The target was bacteriohemerythrin from Fundidesulfovibrio, possibly a single domain of it, and the binder was a 94-residue minibinder.

Target sequence: MEKDAPDWTPGLAMGDPDIDEQHRMLFQMIRELDARMAGGEHRQAVLDALQGMLAYAATHFEDEEVLMEDAGWEGLARHEGLHAEFLWRAGGYESRVREDSATASREVLDYLLRWLVEHIHVEDRSFFQRA

Starting binder sequence, the first baseline: EERRFFRRLERRYERARDLYKRFAGSGSENLRRLAKEFLAARGDRARVKVLRLLSPNNPSERRILGMEIVLLFFRIRRLRRELRREIREDARRR

Predicted starting complex, target first:
Amino acid sequence: MEKDAPDWTPGLAMGDPDIDEQHRMLFQMIRELDARMAGGEHRQAVLDALQGMLAYAATHFEDEEVLMEDAGWEGLARHEGLHAEFLWRAGGYESRVREDSATASREVLDYLLRWLVEHIHVEDRSFFQRA
Amino acid sequence: EERRFFRRLERRYERARDLYKRFAGSGSENLRRLAKEFLAARGDRARVKVLRLLSPNNPSERRILGMEIVLLFFRIRRLRRELRREIREDARRR
Repeated sequence: MEKDAPDWTPGLAMGDPDIDEQHRMLFQMIRELDARMAGGEHRQAVLDALQGMLAYAATHFEDEEVLMEDAGWEGLARHEGLHAEFLWRAGGYESRVREDSATASREVLDYLLRWLVEHIHVEDRSFFQRA
Repeated sequence: EERRFFRRLERRYERARDLYKRFAGSGSENLRRLAKEFLAARGDRARVKVLRLLSPNNPSERRILGMEIVLLFFRIRRLRRELRREIREDARRR
């Protein structure tokens, strides 16, 4: 399904060039995952792409958390919890994709895209726009 | 892009090293231990990230290294939370 799948837009820019590039890469990786699923890619190829995205996300989340820690931001602990919950849940979805390809794959994609847009738009913005 | 990637890795490791140095001579025993473990975990994560970047032709190795990056994320998170707690407790006793 490719109907209004979210993508990175300049309106999501936080003003940090490293973070903004990482956000763009995450959207690109999830959209590539969508294309592989829609194209009927072999299950292992879909799982490999998902694992690559999770490893990238873990790296990205730590980079954000270090910036927040350096700033002494009071929202850091809550934000770290959101990041950990995402990775834990997405790891659970990886197991479901391994066991049940069609329904789980759609559910994973919908979760990842909606989470990412909302997290950047609301949670990351609260830090980067705190001025 | 590769240059910015390596610069970020170096910066994160240096921060952990500086934290360890800060407590090596003057922090509590528990604080020194946690800072050392945090520095080691940061080094391991940096090493794994580099190894994964340099293994484009081995899908199984890239998968294992990717899993290690995620596992190290959780380990570093736990160590950071414990460090924050110990730093506050050590400062309170002073």

Structures and outcomes alike were computed rather than measured, so experiments might show different effects on binding.

### Candidate 1: K49R

Position 49 lies on the binder's helix 2, where K49 packed against the target's T59. The edit exchanged one positively charged side chain for another. The candidate was predicted to bind more weakly, and the baseline stayed as it was. R49 still packed against T59, so the contacts do not explain the loss.

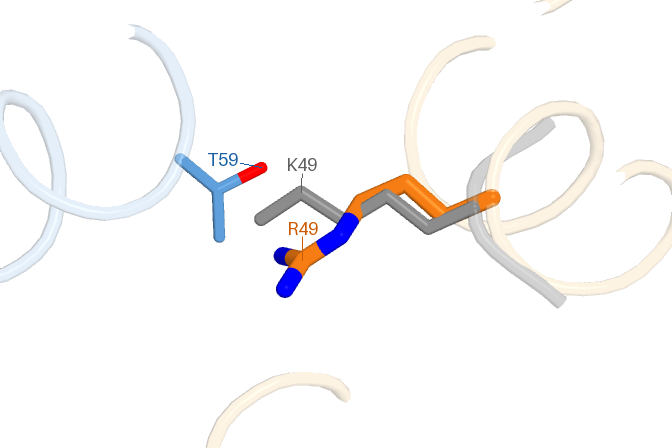
Close-up of K49R, with the old side chain in gray, the new one in orange and the target's T59 in blue. Dashes in these pictures mark polar contacts in a single prediction; some don't hold up in repeat predictions, and the text doesn't count them.

### Candidate 2: R84K

On helix 3 of the binder, R84 formed a salt bridge with the target's E80. Lysine kept the positive charge on a different side chain. This edit was expected to reduce affinity and was not carried forward. K84 paired with the target's E69 instead of E80, while the binder's R77 moved its packing from A84 to E80 and hydrogen-bonded to that residue's backbone. With one salt bridge traded for another, the contacts give no clear reason for the result.

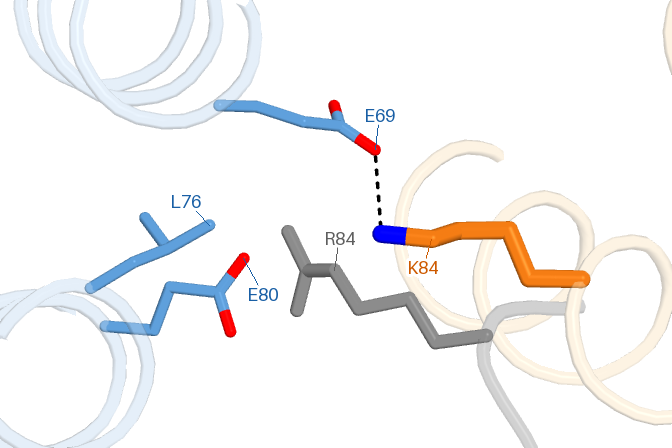
Close-up of R84K, with the target's E69, L76 and E80 drawn.

### Candidate 3: K49E

This edit returned to position 49, where the baseline's K49 packed on the target's T59, and reversed the charge there. The candidate came out ahead in the prediction and became the new baseline. E49 hydrogen-bonded to T59, as did the neighboring binder residue R45, which gave up its hydrogen bond to the backbone of A58 and its packing on E62. A likely reason is that the polar threonine was better served by hydrogen bonds than by packing alone.

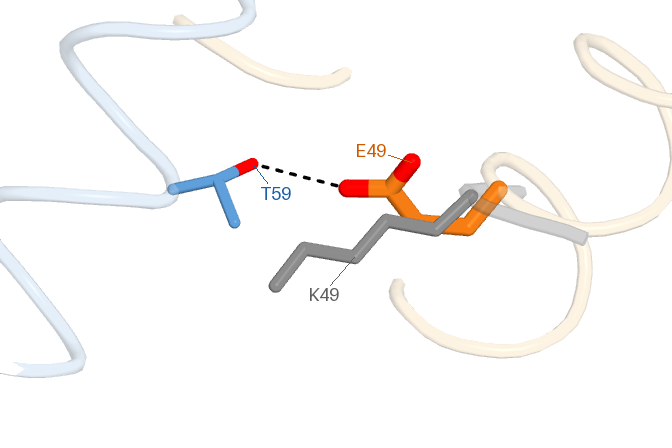
Close-up of K49E, with the target's T59 drawn.

### Candidate 4: R8Y/F73Y/I76H

R8, on helix 1, packed on the target's D18 and formed salt bridges with D18 and D63. On helix 3, F73 packed among A58, F61, E65 and L87, while I76 only grazed E62. With all three edits, the candidate was predicted to bind much more weakly, and the baseline was kept. The model could not place this complex with confidence, so no new contacts can be relied on. Losing R8's charge opposite two acids may have contributed, but the three edits were not separated.

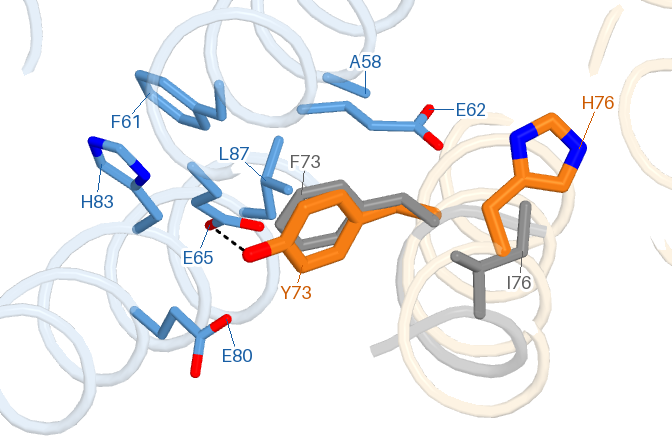
Close-up of F73Y and I76H, with the target's A58, F61, E62, E65, E80, H83 and L87 drawn.

### Candidate 5: E1N/P59S/R81M

E1, in the binder's leading loop, sat near the target's E21, a like charge. P59, in helix 3, had slight contact with D48, and R81, farther along that helix, had slight contact with A77 and E80. Together the edits were expected to reduce affinity sharply, and none was retained. Again the predicted placement was too uncertain to interpret. The old contacts were minor and do not account for so large a drop.

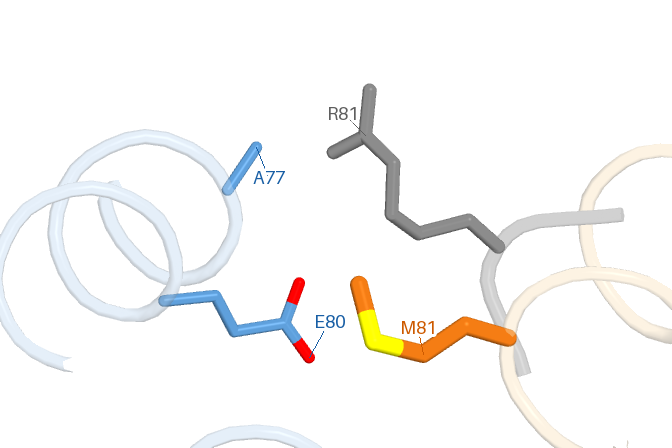
Close-up of R81M, with the target's A77 and E80 drawn.

### Candidate 6: R80A

R80, on helix 3, bridged two acids of the target, E65 and E80. Alanine replaced it as the only edit. The candidate came out far behind in the prediction, leaving the baseline in place. A80 made no lasting contact. The binder's R77 formed a salt bridge with E65 but lost its packing on A84, and F5 lost T59. The probable cause is the removal of a positive charge from between two negative ones, which R77 only partly replaced.

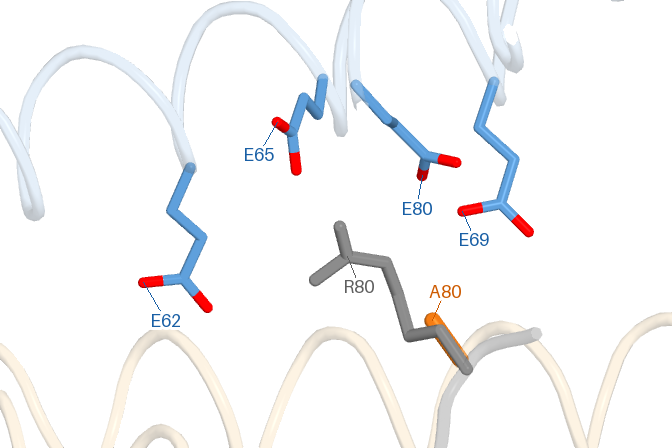
Close-up of R80A, with the target's E62, E65, E69 and E80 drawn.

### Candidate 7: E2N/F5T/F73Y

On helix 1, E2 had no lasting contact with the target and F5 packed on T59. F73, on helix 3, again packed on A58, F61, E65 and L87. The combination was predicted to bind more tightly, and all three edits entered the baseline. Y73 kept F73's packing and added a hydrogen bond to E65, while N2 and T5 made no lasting contacts. The salt bridges from R4 and R8 to D18 were lost, as was the closeness of E1 to E21. Tyrosine's aromatic ring and polar hydroxyl suit a site that is both greasy and acidic, although the gain cannot be assigned to F73Y alone.

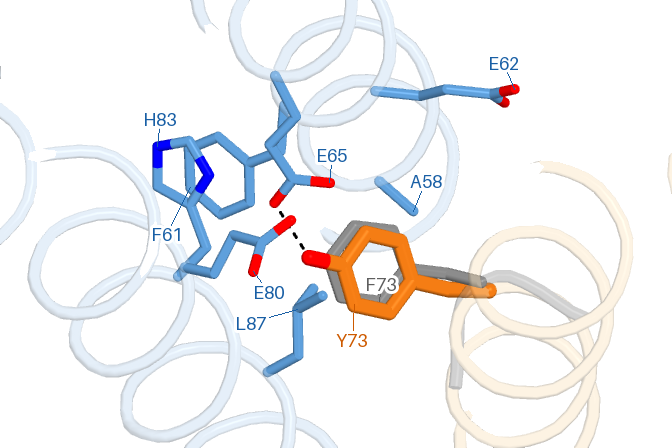
Close-up of F73Y, with the target's A58, F61, E62, E65, E80, H83 and L87 drawn.

### Candidate 8: R8Y/P59S/V70I

In this baseline, R8 packed on and formed a salt bridge with the target's D63, P59 had no lasting contact, and V70, on helix 3, packed on L54. The three edits together were expected to reduce affinity greatly, so the baseline did not change. Y8 packed on T59 and D63 without a salt bridge, and I70 reached A55 as well as L54. Y73 gained packing on A84, but R81 lost a salt bridge with E80. The missing charge at position 8 is a plausible contributor, though the edits were not tested apart.

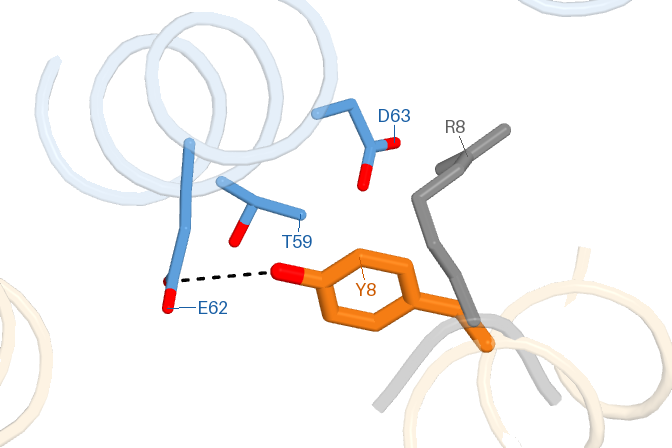
Close-up of R8Y, with the old binder laid onto the new pose and the target's T59, E62 and D63 drawn.

### Candidate 9: E49D/P59S/R84F

By this stage neither E49 nor P59 held a lasting contact with the target, while R84 formed a salt bridge with E69. The edits shortened the acid at 49, put serine at 59 and replaced the charge at 84 with an aromatic ring. In the prediction the candidate fell far behind, and it was set aside. No trustworthy placement emerged. Phenylalanine cannot form a salt bridge with E69, which may have mattered, but the share of each edit is unknown.

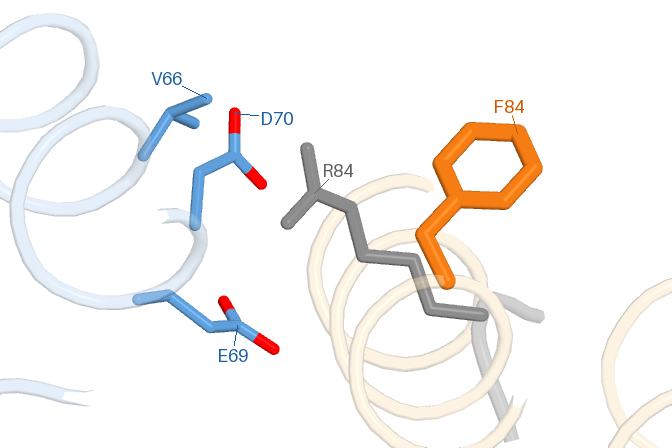
Close-up of R84F, with the variant laid onto the earlier design's pose and the target's V66, E69 and D70 drawn.

### Candidate 10: I64R/G66V/I69K

All three positions are on the binder's helix 3. I64 and G66 had no lasting contact with the target, and I69 only brushed A55 and A58. With these edits the candidate was expected to enhance affinity, and it became the baseline. V66 packed on Q51, L54 and A55. K69 packed on A58 and T59 and hydrogen-bonded to T59 and to the backbone of A55. R64 stayed free of lasting contact. Elsewhere, R4 and R8 regained salt bridges with D18, while Y73 lost A58. New greasy contact from V66 and polar contact from K69 probably helped, in proportions that remain unresolved.

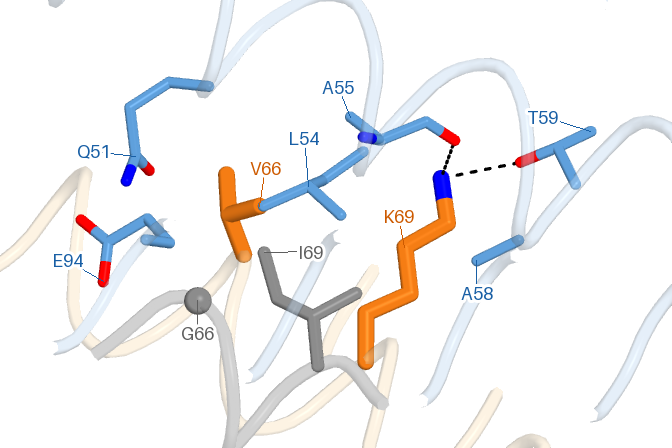
Close-up of I69K and G66V, with the target's Q51, L54, A55, A58, T59 and E94 drawn.

### Candidate 11: Y13A/D44A/M67E

Y13, on helix 1, and D44, on helix 2, had no lasting contact with the target. M67, on helix 3, packed on G91 and E94. The candidate was predicted to bind far more weakly, and the baseline held. E67 formed a salt bridge with R98 but lay close to E94, a like charge. R8 lost its packing on D18, and R12 lost its packing on D63 and V66. Repulsion from E94 could be part of the cause, but the other two edits may also have counted.

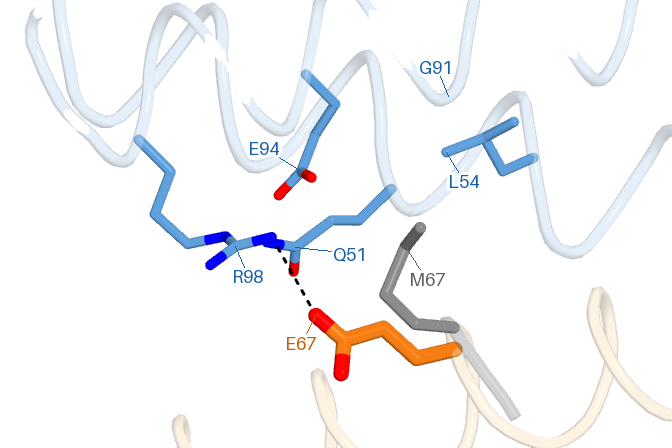
Close-up of M67E, with the target's Q51, L54, G91, E94 and R98 drawn.

### Candidate 12: M67E/V70I/I76H

The baseline's M67 packed on the target's G91 and E94, V70 packed on L54, and I76 had only faint contact with E62. This combination too came out far behind in the prediction, and none of it was kept. E67 paired with R98, I70 stayed on L54, and H76 packed on and hydrogen-bonded to E62. R4 and R8 lost their salt bridges with D18, and only R11 gained one there. The new polar contacts evidently did not compensate for the losses, whose source among the edits is unclear.

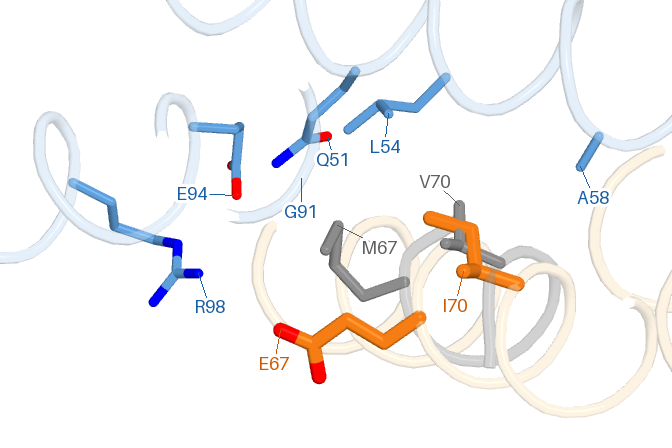
Close-up of M67E and V70I, with the target's Q51, L54, A58, G91, E94 and R98 drawn.

### Candidate 13: V66A

V66, on helix 3, packed on the target's Q51, L54 and A55. Here it alone was trimmed to alanine. The edit was expected to reduce affinity markedly, and valine stayed in the baseline. A66 had only marginal contact with Q51 and A55. K69 gained packing on A55, but R63 lost its packing and salt bridge with E94, and M67 lost G91. Alanine was probably too small to fill the space valine had occupied.

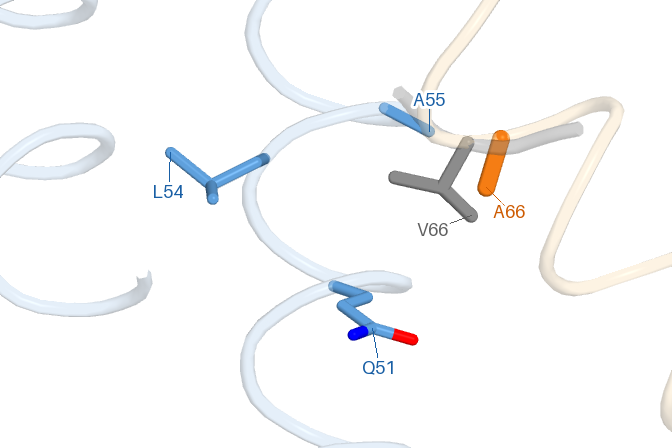
Close-up of V66A, with the target's Q51, L54 and A55 drawn.

### Candidate 14: R8Y/R12E/R63K

On helix 1, R8 packed on and formed salt bridges with the target's D18 and D63, while R12 formed salt bridges with E62 and D63 and packed on D63 and V66. On helix 3, R63 packed on Q51, E94 and R98 and paired with E94, despite lying near the like charge of R98. The triple edit was predicted to bind much more weakly and was dropped. Y8 packed only on T59, E12 had no lasting contact, and K63 packed on R98 without pairing with E94. Removing positive charge opposite the target's acids is the likely common thread.

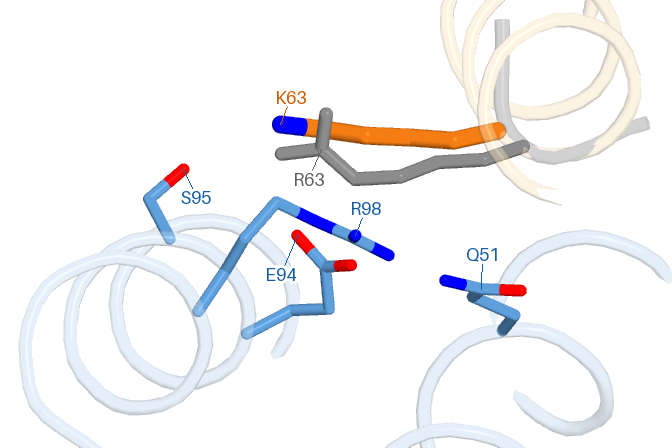
Close-up of R63K, with the target's Q51, E94, S95 and R98 drawn.

### Candidate 15: L31I/R63E/E86A

L31, on helix 2, and E86, on helix 3, had no lasting contact with the target. R63 packed on Q51, E94 and R98 and formed a salt bridge with E94. Affinity was expected to fall steeply with these edits, so the baseline was unchanged. E63 paired with R98 but now faced E94 with a like charge. R8 lost D63, and R4 lost its salt bridge with D18 as R11 gained one. The charge reversal may have hurt, though it was not isolated.

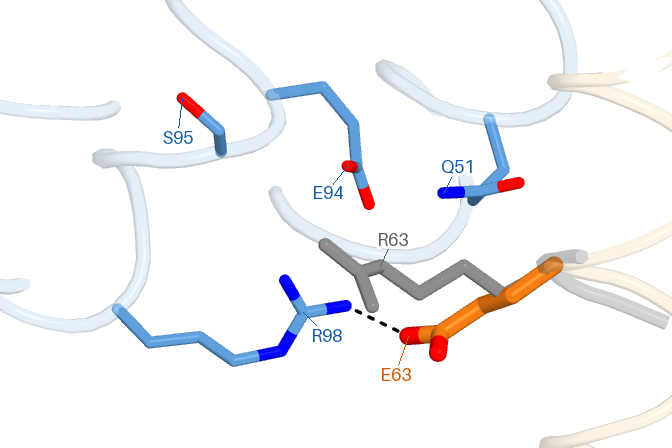
Close-up of R63E, with the target's Q51, E94, S95 and R98 drawn.

### Candidate 16: R63L/F74L/R77Y

All three edits fell on helix 3. R63 had the same contacts as before, F74 packed on the target's A84, L87 and W88, and R77 packed on E80 and A84 and hydrogen-bonded to the backbone of E80. The candidate came out well behind in the prediction, and the baseline survived. L63 kept only Q51, L74 lost L87, and Y77 packed on E80, G81 and A84 without the hydrogen bond. Less charge and less aromatic surface may both have contributed.

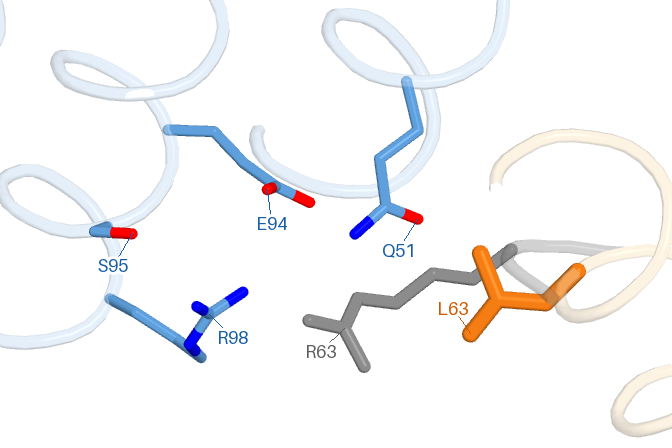
Close-up of R63L, with the target's Q51, E94, S95 and R98 drawn.

### Candidate 17: V48A

V48, on helix 2, had no lasting contact with the target. Alanine was the only edit. The candidate was predicted to bind far more weakly, and V48 was retained. The binder's pose shifted, with R8 losing its packing on D18, R12 its salt bridge with E62, and R45 its hydrogen bond to T59. No direct contact explains this. The smaller side chain may have weakened packing within the binder itself.

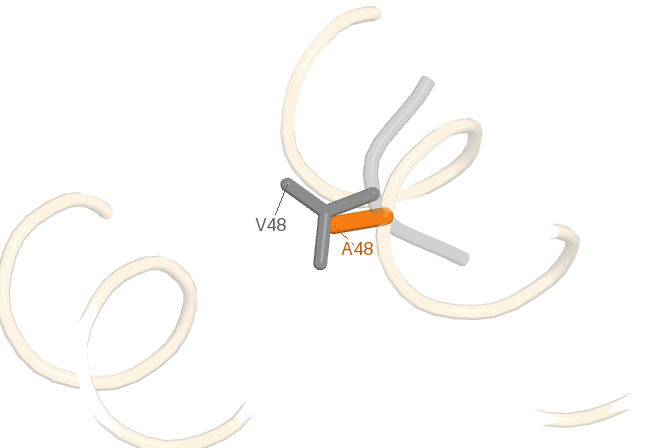
Close-up of V48A, where no target residue lies close enough to be drawn.

The best design overall was therefore the baseline set by I64R/G66V/I69K, which also carried K49E and E2N/F5T/F73Y. It was predicted to bind far more tightly than the starting design.

Final binder sequence: ENRRTFRRLERRYERARDLYKRFAGSGSENLRRLAKEFLAARGDRARVEVLRLLSPNNPSERRRLVMEKVLLYFRIRRLRRELRREIREDARRR

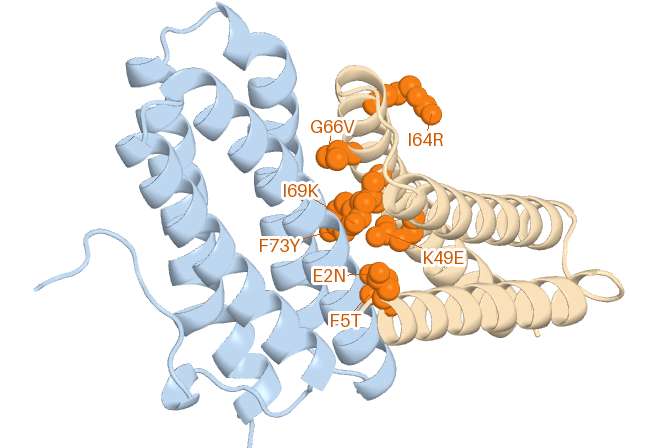
The whole final complex, with the target in pale blue, the binder in pale orange and the side chains that differ from the start as orange spheres.

### What this target wants from a binder

The predictions favor a positively charged binder face against the target's many acids. R80 has the clearest support, since alanine alone there was costly. At 84, arginine was preferred to lysine, even though lysine also found an acid. R8, R12 and R63 made salt bridges in the final model, and every candidate that replaced them fell far behind, but always with other edits present. R4, R15, R42 and R45 also met acids but were never varied.

Between these charges, helix 3 needs side chains that fill space. V66 suits Q51, L54 and A55, and alanine there was clearly worse. An aromatic residue at 74 fits A84, L87 and W88, though leucine was tried only in a group. Tyrosine at 73 combines packing with a hydrogen bond to E65. It appeared in one losing and one winning combination, so its own effect remains open. K69 offers polar contacts near T59, but its benefit was not separated from that of V66.

At 49, glutamate was favored over lysine and arginine, so positive charge is not welcome everywhere. An acid at 67, near E94, is best avoided, with the caution that M67E was never tested alone. Finally, V48 shows that a residue without target contact can still matter: the predictions favor leaving it intact.